Client: The target is a bacterial HicA family toxin from a type II toxin-antitoxin system: MPKDFYPELSRLLREAGWGPVSGGKGSHEKWRHPDQAHALLVPRSKSRHTANGILKQAGLPKTF

The starting nanobody is: EVQLVESGGGLVKPGGSLRLSCAASGFTVSRAYMAWFRQAPGKEREFVSAINVNGDTNYADSVKGRFTISRDNAKNSLYLQMNSLRAEDTAVYYCAATYVARSGGYIRAKNVWGQGTLVTVSS

Structure prediction before any mutation:
Amino acid sequence: MPKDFYPELSRLLREAGWGPVSGGKGSHEKWRHPDQAHALLVPRSKSRHTANGILKQAGLPKTF
Amino acid sequence: EVQLVESGGGLVKPGGSLRLSCAASGFTVSRAYMAWFRQAPGKEREFVSAINVNGDTNYADSVKGRFTISRDNAKNSLYLQMNSLRAEDTAVYYCAATYVARSGGYIRAKNVWGQGTLVTVSS
């Protein structure tokens, strides 16, 4: 089975203080952090590249 | 062992300046989300400023233009330059970090806090 990075990504985001909120767009979830002004648009993609891109947008090191 | 140690707090008159330092060990500050929080007596801890892995900075509205966050990767340290201090800035200031580590075969985000340094702004 291809590796699905979404479960590990979502756990890292929650551990770092992010949480999903309403107002996503299309197939993307919206996530916010209480102390950061920007939101993340998190696709339901399973790819490593996409998961690392979201970590960068969250201000975290790419780890996948 | 992972540690954050704050220093630089003290007593200062309104309008004065202080520079807070936070020395990190057990992880690399340039690969972590680094932040300052503060807690005044009888109040909830509040966000002050942060710098992320990409170097982007963020500030609470109450400190914008007066406080500057920075880091020194060679010294593995985080700083907060506080200018134009007001009585309302009186608080214990905490350094905080979110870093990533592998634990139990998984990549985890870990949160660590310093013990705090007291800043008192009083006439």

Consultant: Every structure and binding outcome here is computed from a model, not measured.

Client: Numbering sequentially along each chain, does the nanobody mutation pair Tyr33His/Tyr106Arg leave binding increased, decreased or unchanged?

Consultant: About unchanged in the prediction, so the start remains the current lead. In CDR1, His33 rests against target Gln36 as tyrosine does and adds a hydrogen bond to it. In CDR3, Tyr106 grazes target Glu8 and Arg11, whereas Arg106 puts a like charge near Arg11. A gain and a penalty may cancel.

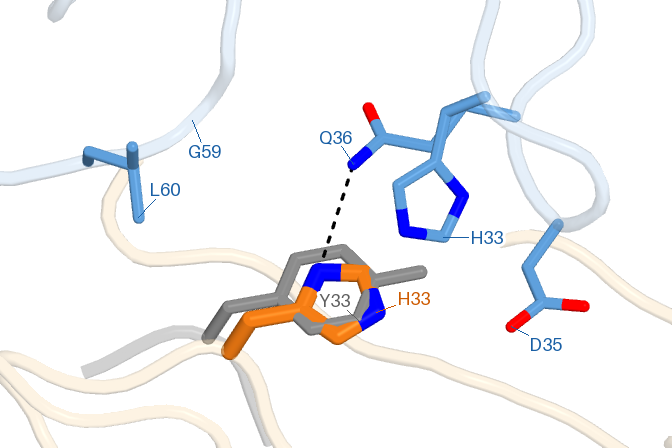
Tyr33His near target His33, Asp35 and Gln36, with the old side chain gray, the new one orange and target residues blue. Throughout, dashed lines are the polar contacts of just the one model drawn; the description keeps to bonds found in a majority of the models.

Client: What does Asn52Asp/Arg108Ser mean for target engagement?

Consultant: Stronger predicted engagement, making this the current lead. Either residue at CDR2 position 52 lies against target Gly59. Binder Arg108 forms a salt bridge with target Glu15 but sits near the positive Arg11. Serine hardly reaches either, and binder Tyr106 gains a hydrogen bond to target Arg11. Relieving repulsion may outweigh the lost bridge, though neither mutation can be credited alone.

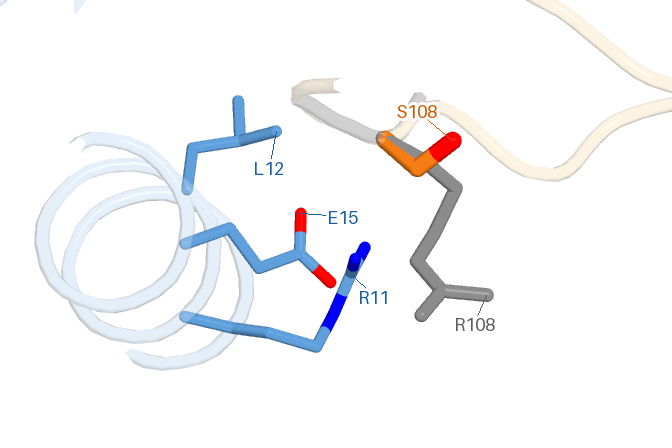
Arg108Ser beside target Arg11, Leu12 and Glu15.

Client: Would Thr98Phe strengthen the grip?

Consultant: No, the predicted grip is far weaker. Thr98 in CDR3 sits against target Ala16, while the phenylalanine candidate cannot be placed reliably. The ring is probably too bulky.

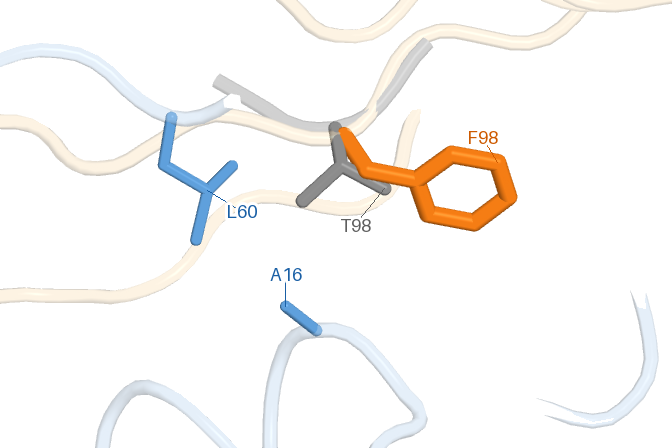
Thr98Phe overlaid on the earlier pose, with target Ala16 and Leu60.

Client: With Val100Ile, does the binder hold on any differently?

Consultant: Yes, it is predicted to hold better and becomes the current lead. Valine in CDR3 touches target Pro61 and Thr63, and isoleucine only Pro61. The extra carbon may fit the nonpolar proline ring more snugly, but the contacts alone don't explain the gain.

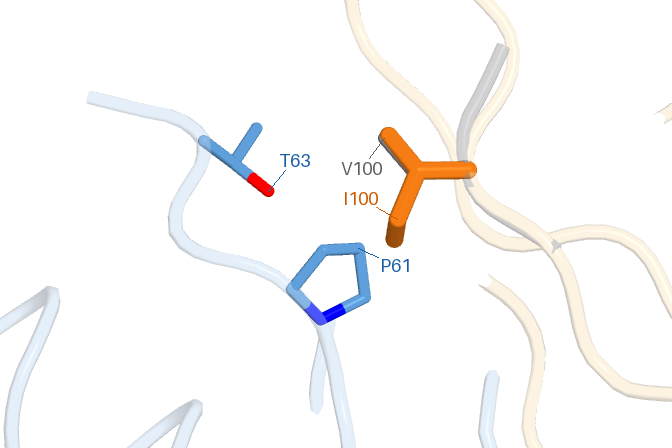
Val100Ile beside target Pro61 and Thr63.

Client: How would you classify the effect of Asp52Glu/Thr98Gly?

Consultant: Predicted binding is sharply decreased. Binder Asp52 and Thr98 meet target Gly59 and Ala16, respectively, and this candidate has no dependable bound structure. Longer glutamate could crowd the target loop, or glycine could leave a gap and loosen CDR3.

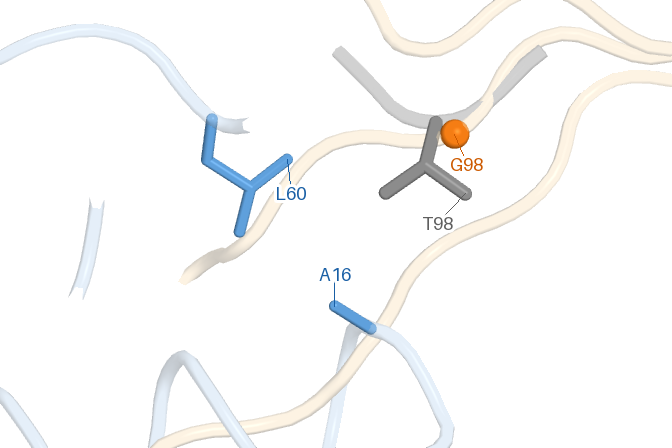
Thr98Gly overlaid on the earlier pose, with target Ala16 and Leu60.

Client: What do you predict for Tyr33Ser?

Consultant: Much weaker engagement is expected. Serine probably cannot replace the broad surface that tyrosine lays against target Gln36, though its own contacts are uncertain.

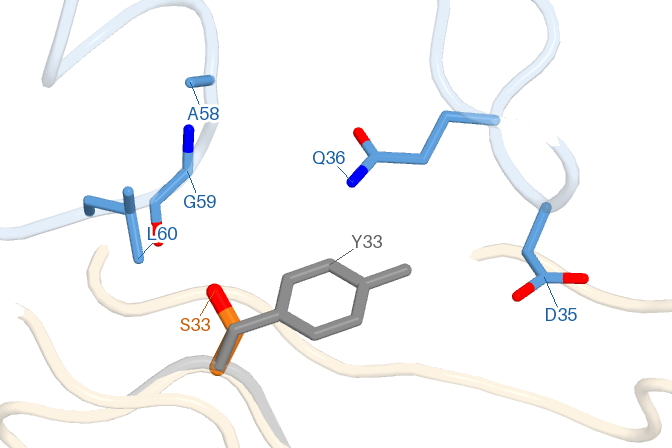
Tyr33Ser overlaid on the earlier pose, with target Asp35, Gln36 and Gly59.

Client: Would Arg31Lys tighten the grip?

Consultant: No, modelled binding stays roughly level, so Arg31 stays. This CDR1 arginine only brushes target Pro61 and Lys62, and lysine only Pro61. Keeping the charge at such a peripheral position plausibly changes little.

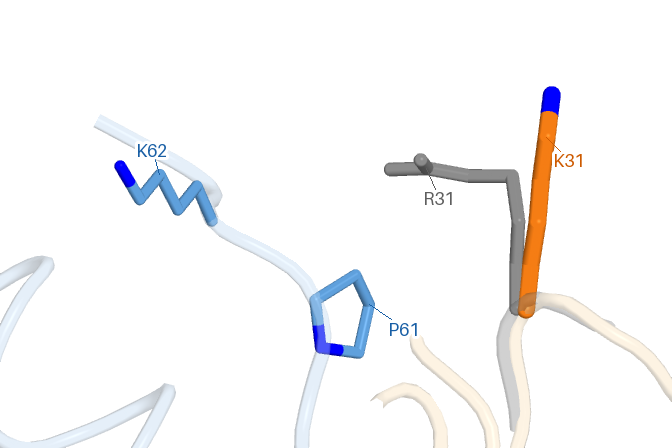
Arg31Lys beside target Pro61 and Lys62.

Client: Does swapping in Tyr106Ile alter the hold?

Consultant: Not really, by prediction, and the current lead keeps tyrosine. Its packing and hydrogen bond with target Arg11 give way to a glancing touch, suggesting that those contacts are dispensable.

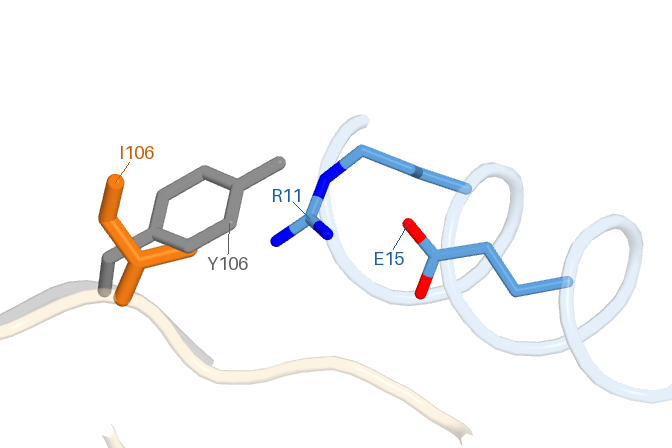
Tyr106Ile beside target Arg11 and Glu15.

Client: Is binding increased, decreased or unchanged with Ile107Thr?

Consultant: Computed binding is essentially unchanged, and Ile107 stays. Both CDR3 residues touch target Leu12 and Thr63 and hydrogen-bond to Arg11 through their own backbone. Contact with target Phe64 goes, while binder Ile100 picks up target Thr63. Threonine, branched like isoleucine, apparently preserves enough of the fit.

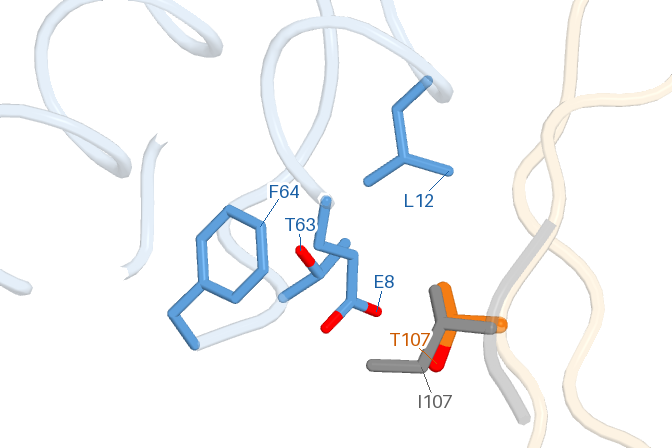
Ile107Thr among target Glu8, Leu12, Thr63 and Phe64.

Client: What consequence should Ser108Ile have?

Consultant: Far weaker predicted engagement. Both residues merely skim target Leu12 and Glu15, but other contacts shift. Binder Tyr106 lets go of target Arg11, and binder Arg102 loses its hydrogen bond to the backbone of target Thr63, although binder Ile100 gains contact there. The larger, branched side chain may reshape CDR3.

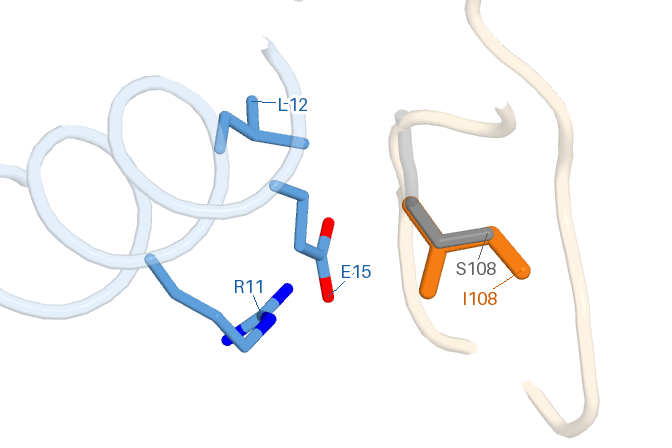
Ser108Ile beside target Arg11, Leu12 and Glu15.

Client: Would Thr98Leu/Ala109Trp make the grip stronger?

Consultant: No, it greatly weakens the modelled grip. Binder Thr98 and Ala109 both nestle against Ala16 on a target helix, and Ala109 also meets target Glu15 through packing and a backbone hydrogen bond. No trustworthy arrangement emerges with both enlarged, which suggests crowding.

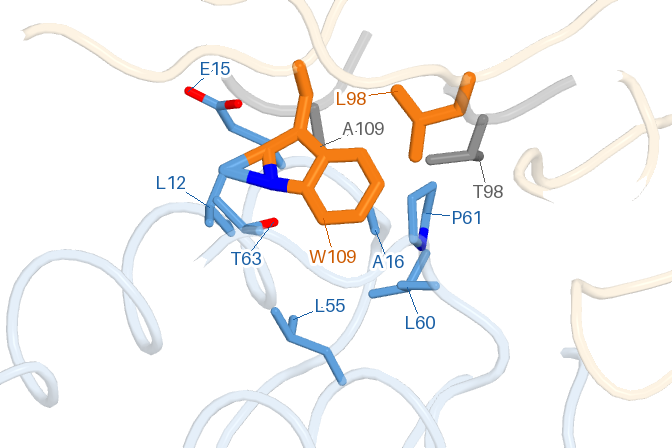
Thr98Leu/Ala109Trp among target Leu12, Glu15, Ala16 and Leu60.

Client: Does Thr98Leu alone change the hold?

Consultant: Yes, it is predicted to lose much of its hold even without the tryptophan. Leucine keeps threonine's contact with target Ala16 and also reaches Leu60, so lost contact is not the explanation. The site may need threonine's compact shape or its hydroxyl.

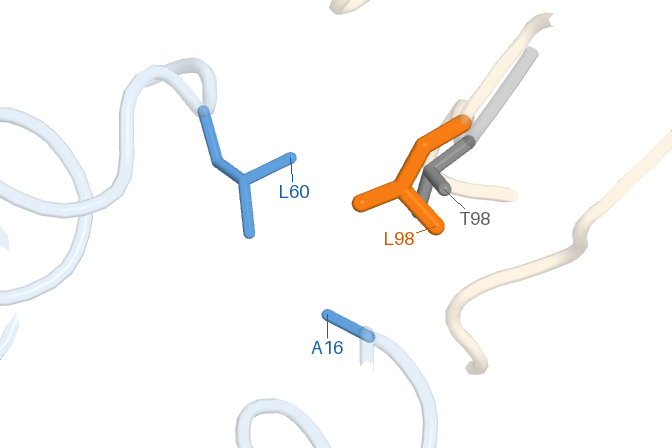
Thr98Leu beside target Ala16 and Leu60.

Client: How do you classify Ile100Trp?

Consultant: Greatly decreased binding, as computed. Isoleucine fits against target Pro61, whereas tryptophan yields no convincing placement. Stepping up from valine helps, but a double ring probably exceeds the available room.

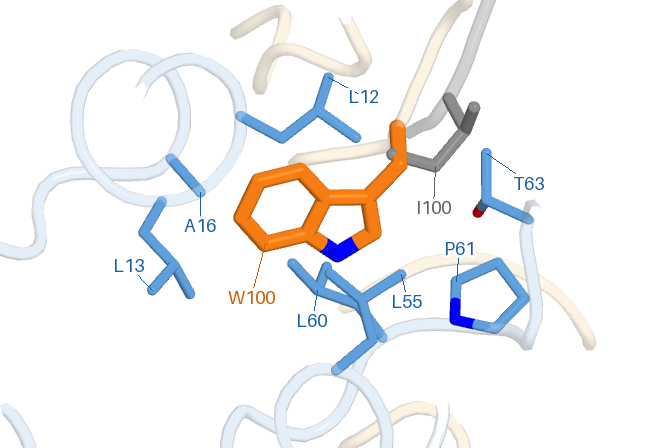
Ile100Trp overlaid on the earlier pose, with target Leu12, Leu60, Pro61 and Thr63.

Client: What happens to engagement with Tyr33Ala?

Consultant: It is predicted to weaken. Alanine gives up the packing against target Gln36 and scarcely reaches Gly59 and Leu60. Alongside the histidine and serine candidates, this suggests that a ring matters here. The contacts don't say why serine fares worse than alanine.

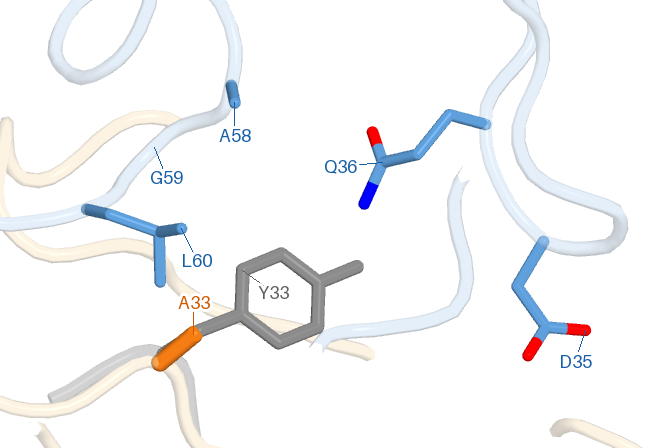
Tyr33Ala near target Gln36, Gly59 and Leu60.

Client: Would Val53Ser strengthen the grip?

Consultant: Yes, predicted binding strengthens, and this becomes the current lead. Like valine, serine in CDR2 pairs backbone to backbone with target Gly59 and touches Leu60 and Pro61. It trades packing against Gly59 for hydrogen bonds to the target backbone at Gly59 and Leu60, while binder Thr98 gains contact with that leucine. A small hydroxyl seems well suited to this loop's accessible backbone.

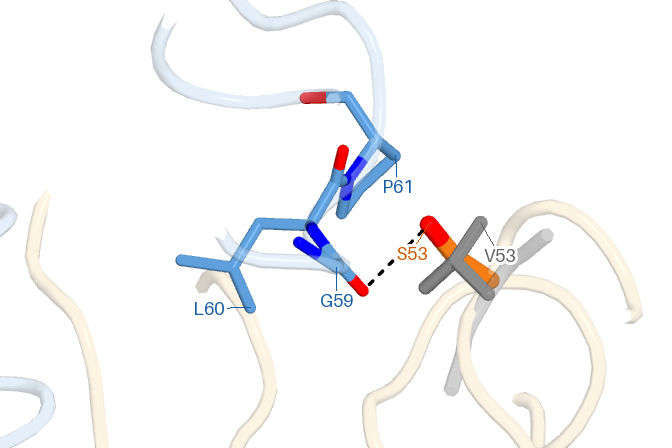
Val53Ser beside target Gly59, Leu60 and Pro61.

Client: If we swap in Ile100Thr/Ile107Tyr, is the hold any different?

Consultant: Yes, the predicted hold is far weaker. Binder Ile100 covers target Pro61, and binder Ile107 covers target Leu12 and Thr63, but the replacements cannot be positioned with confidence. Threonine may offer too little nonpolar surface, or tyrosine too much bulk; this pair cannot separate the two.

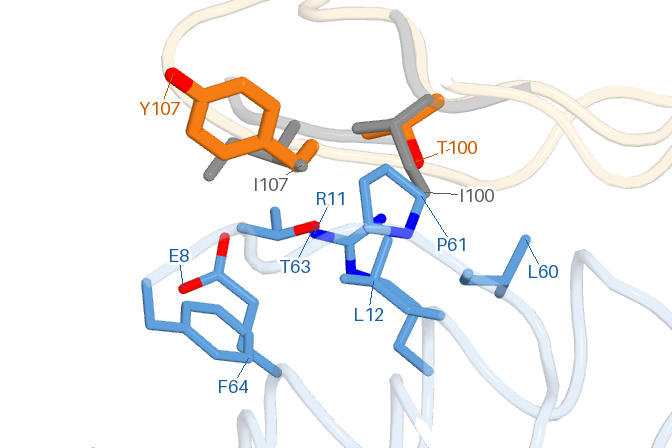
Ile100Thr/Ile107Tyr overlaid on the earlier pose, with target Arg11, Leu12, Pro61 and Thr63.

Client: Which candidate ranks best overall?

Consultant: Asn52Asp/Val53Ser/Val100Ile/Arg108Ser, with a confidently modelled interface and far better predicted binding than the start: EVQLVESGGGLVKPGGSLRLSCAASGFTVSRAYMAWFRQAPGKEREFVSAIDSNGDTNYADSVKGRFTISRDNAKNSLYLQMNSLRAEDTAVYYCAATYIARSGGYISAKNVWGQGTLVTVSS

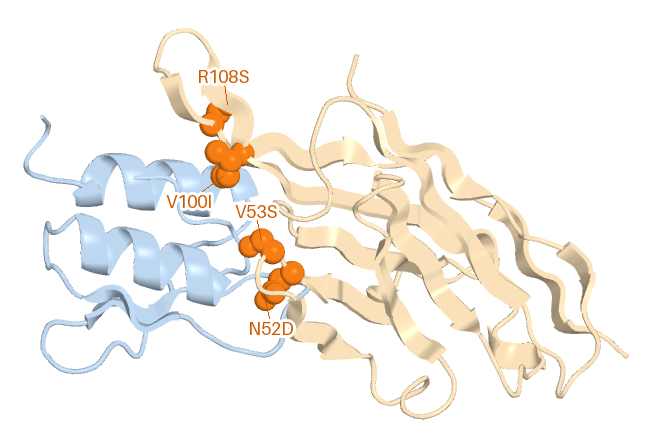
The whole complex, with the target pale blue, the binder pale orange and side chains that differ from the start as orange spheres.

Client: What does this target want from a binder?

Consultant: Along the target loop from Gly59 to Pro61, the predictions favor a small hydrogen-bonding serine at binder position 53 and a medium-sized hydrophobic isoleucine at 100. They favor a ring at binder position 33 against target Gln36, and compact Thr98 against target Ala16. The backbones of binder residues 107 and 109 hydrogen-bond to target Arg11 and Glu15. Binder Asp52 and Ser108 are favored as a pair, while positions 31, 106 and 107 tolerate some change. The predictions argue against small side chains at 33, leucine or phenylalanine at 98, tryptophan at 100 and isoleucine at 108.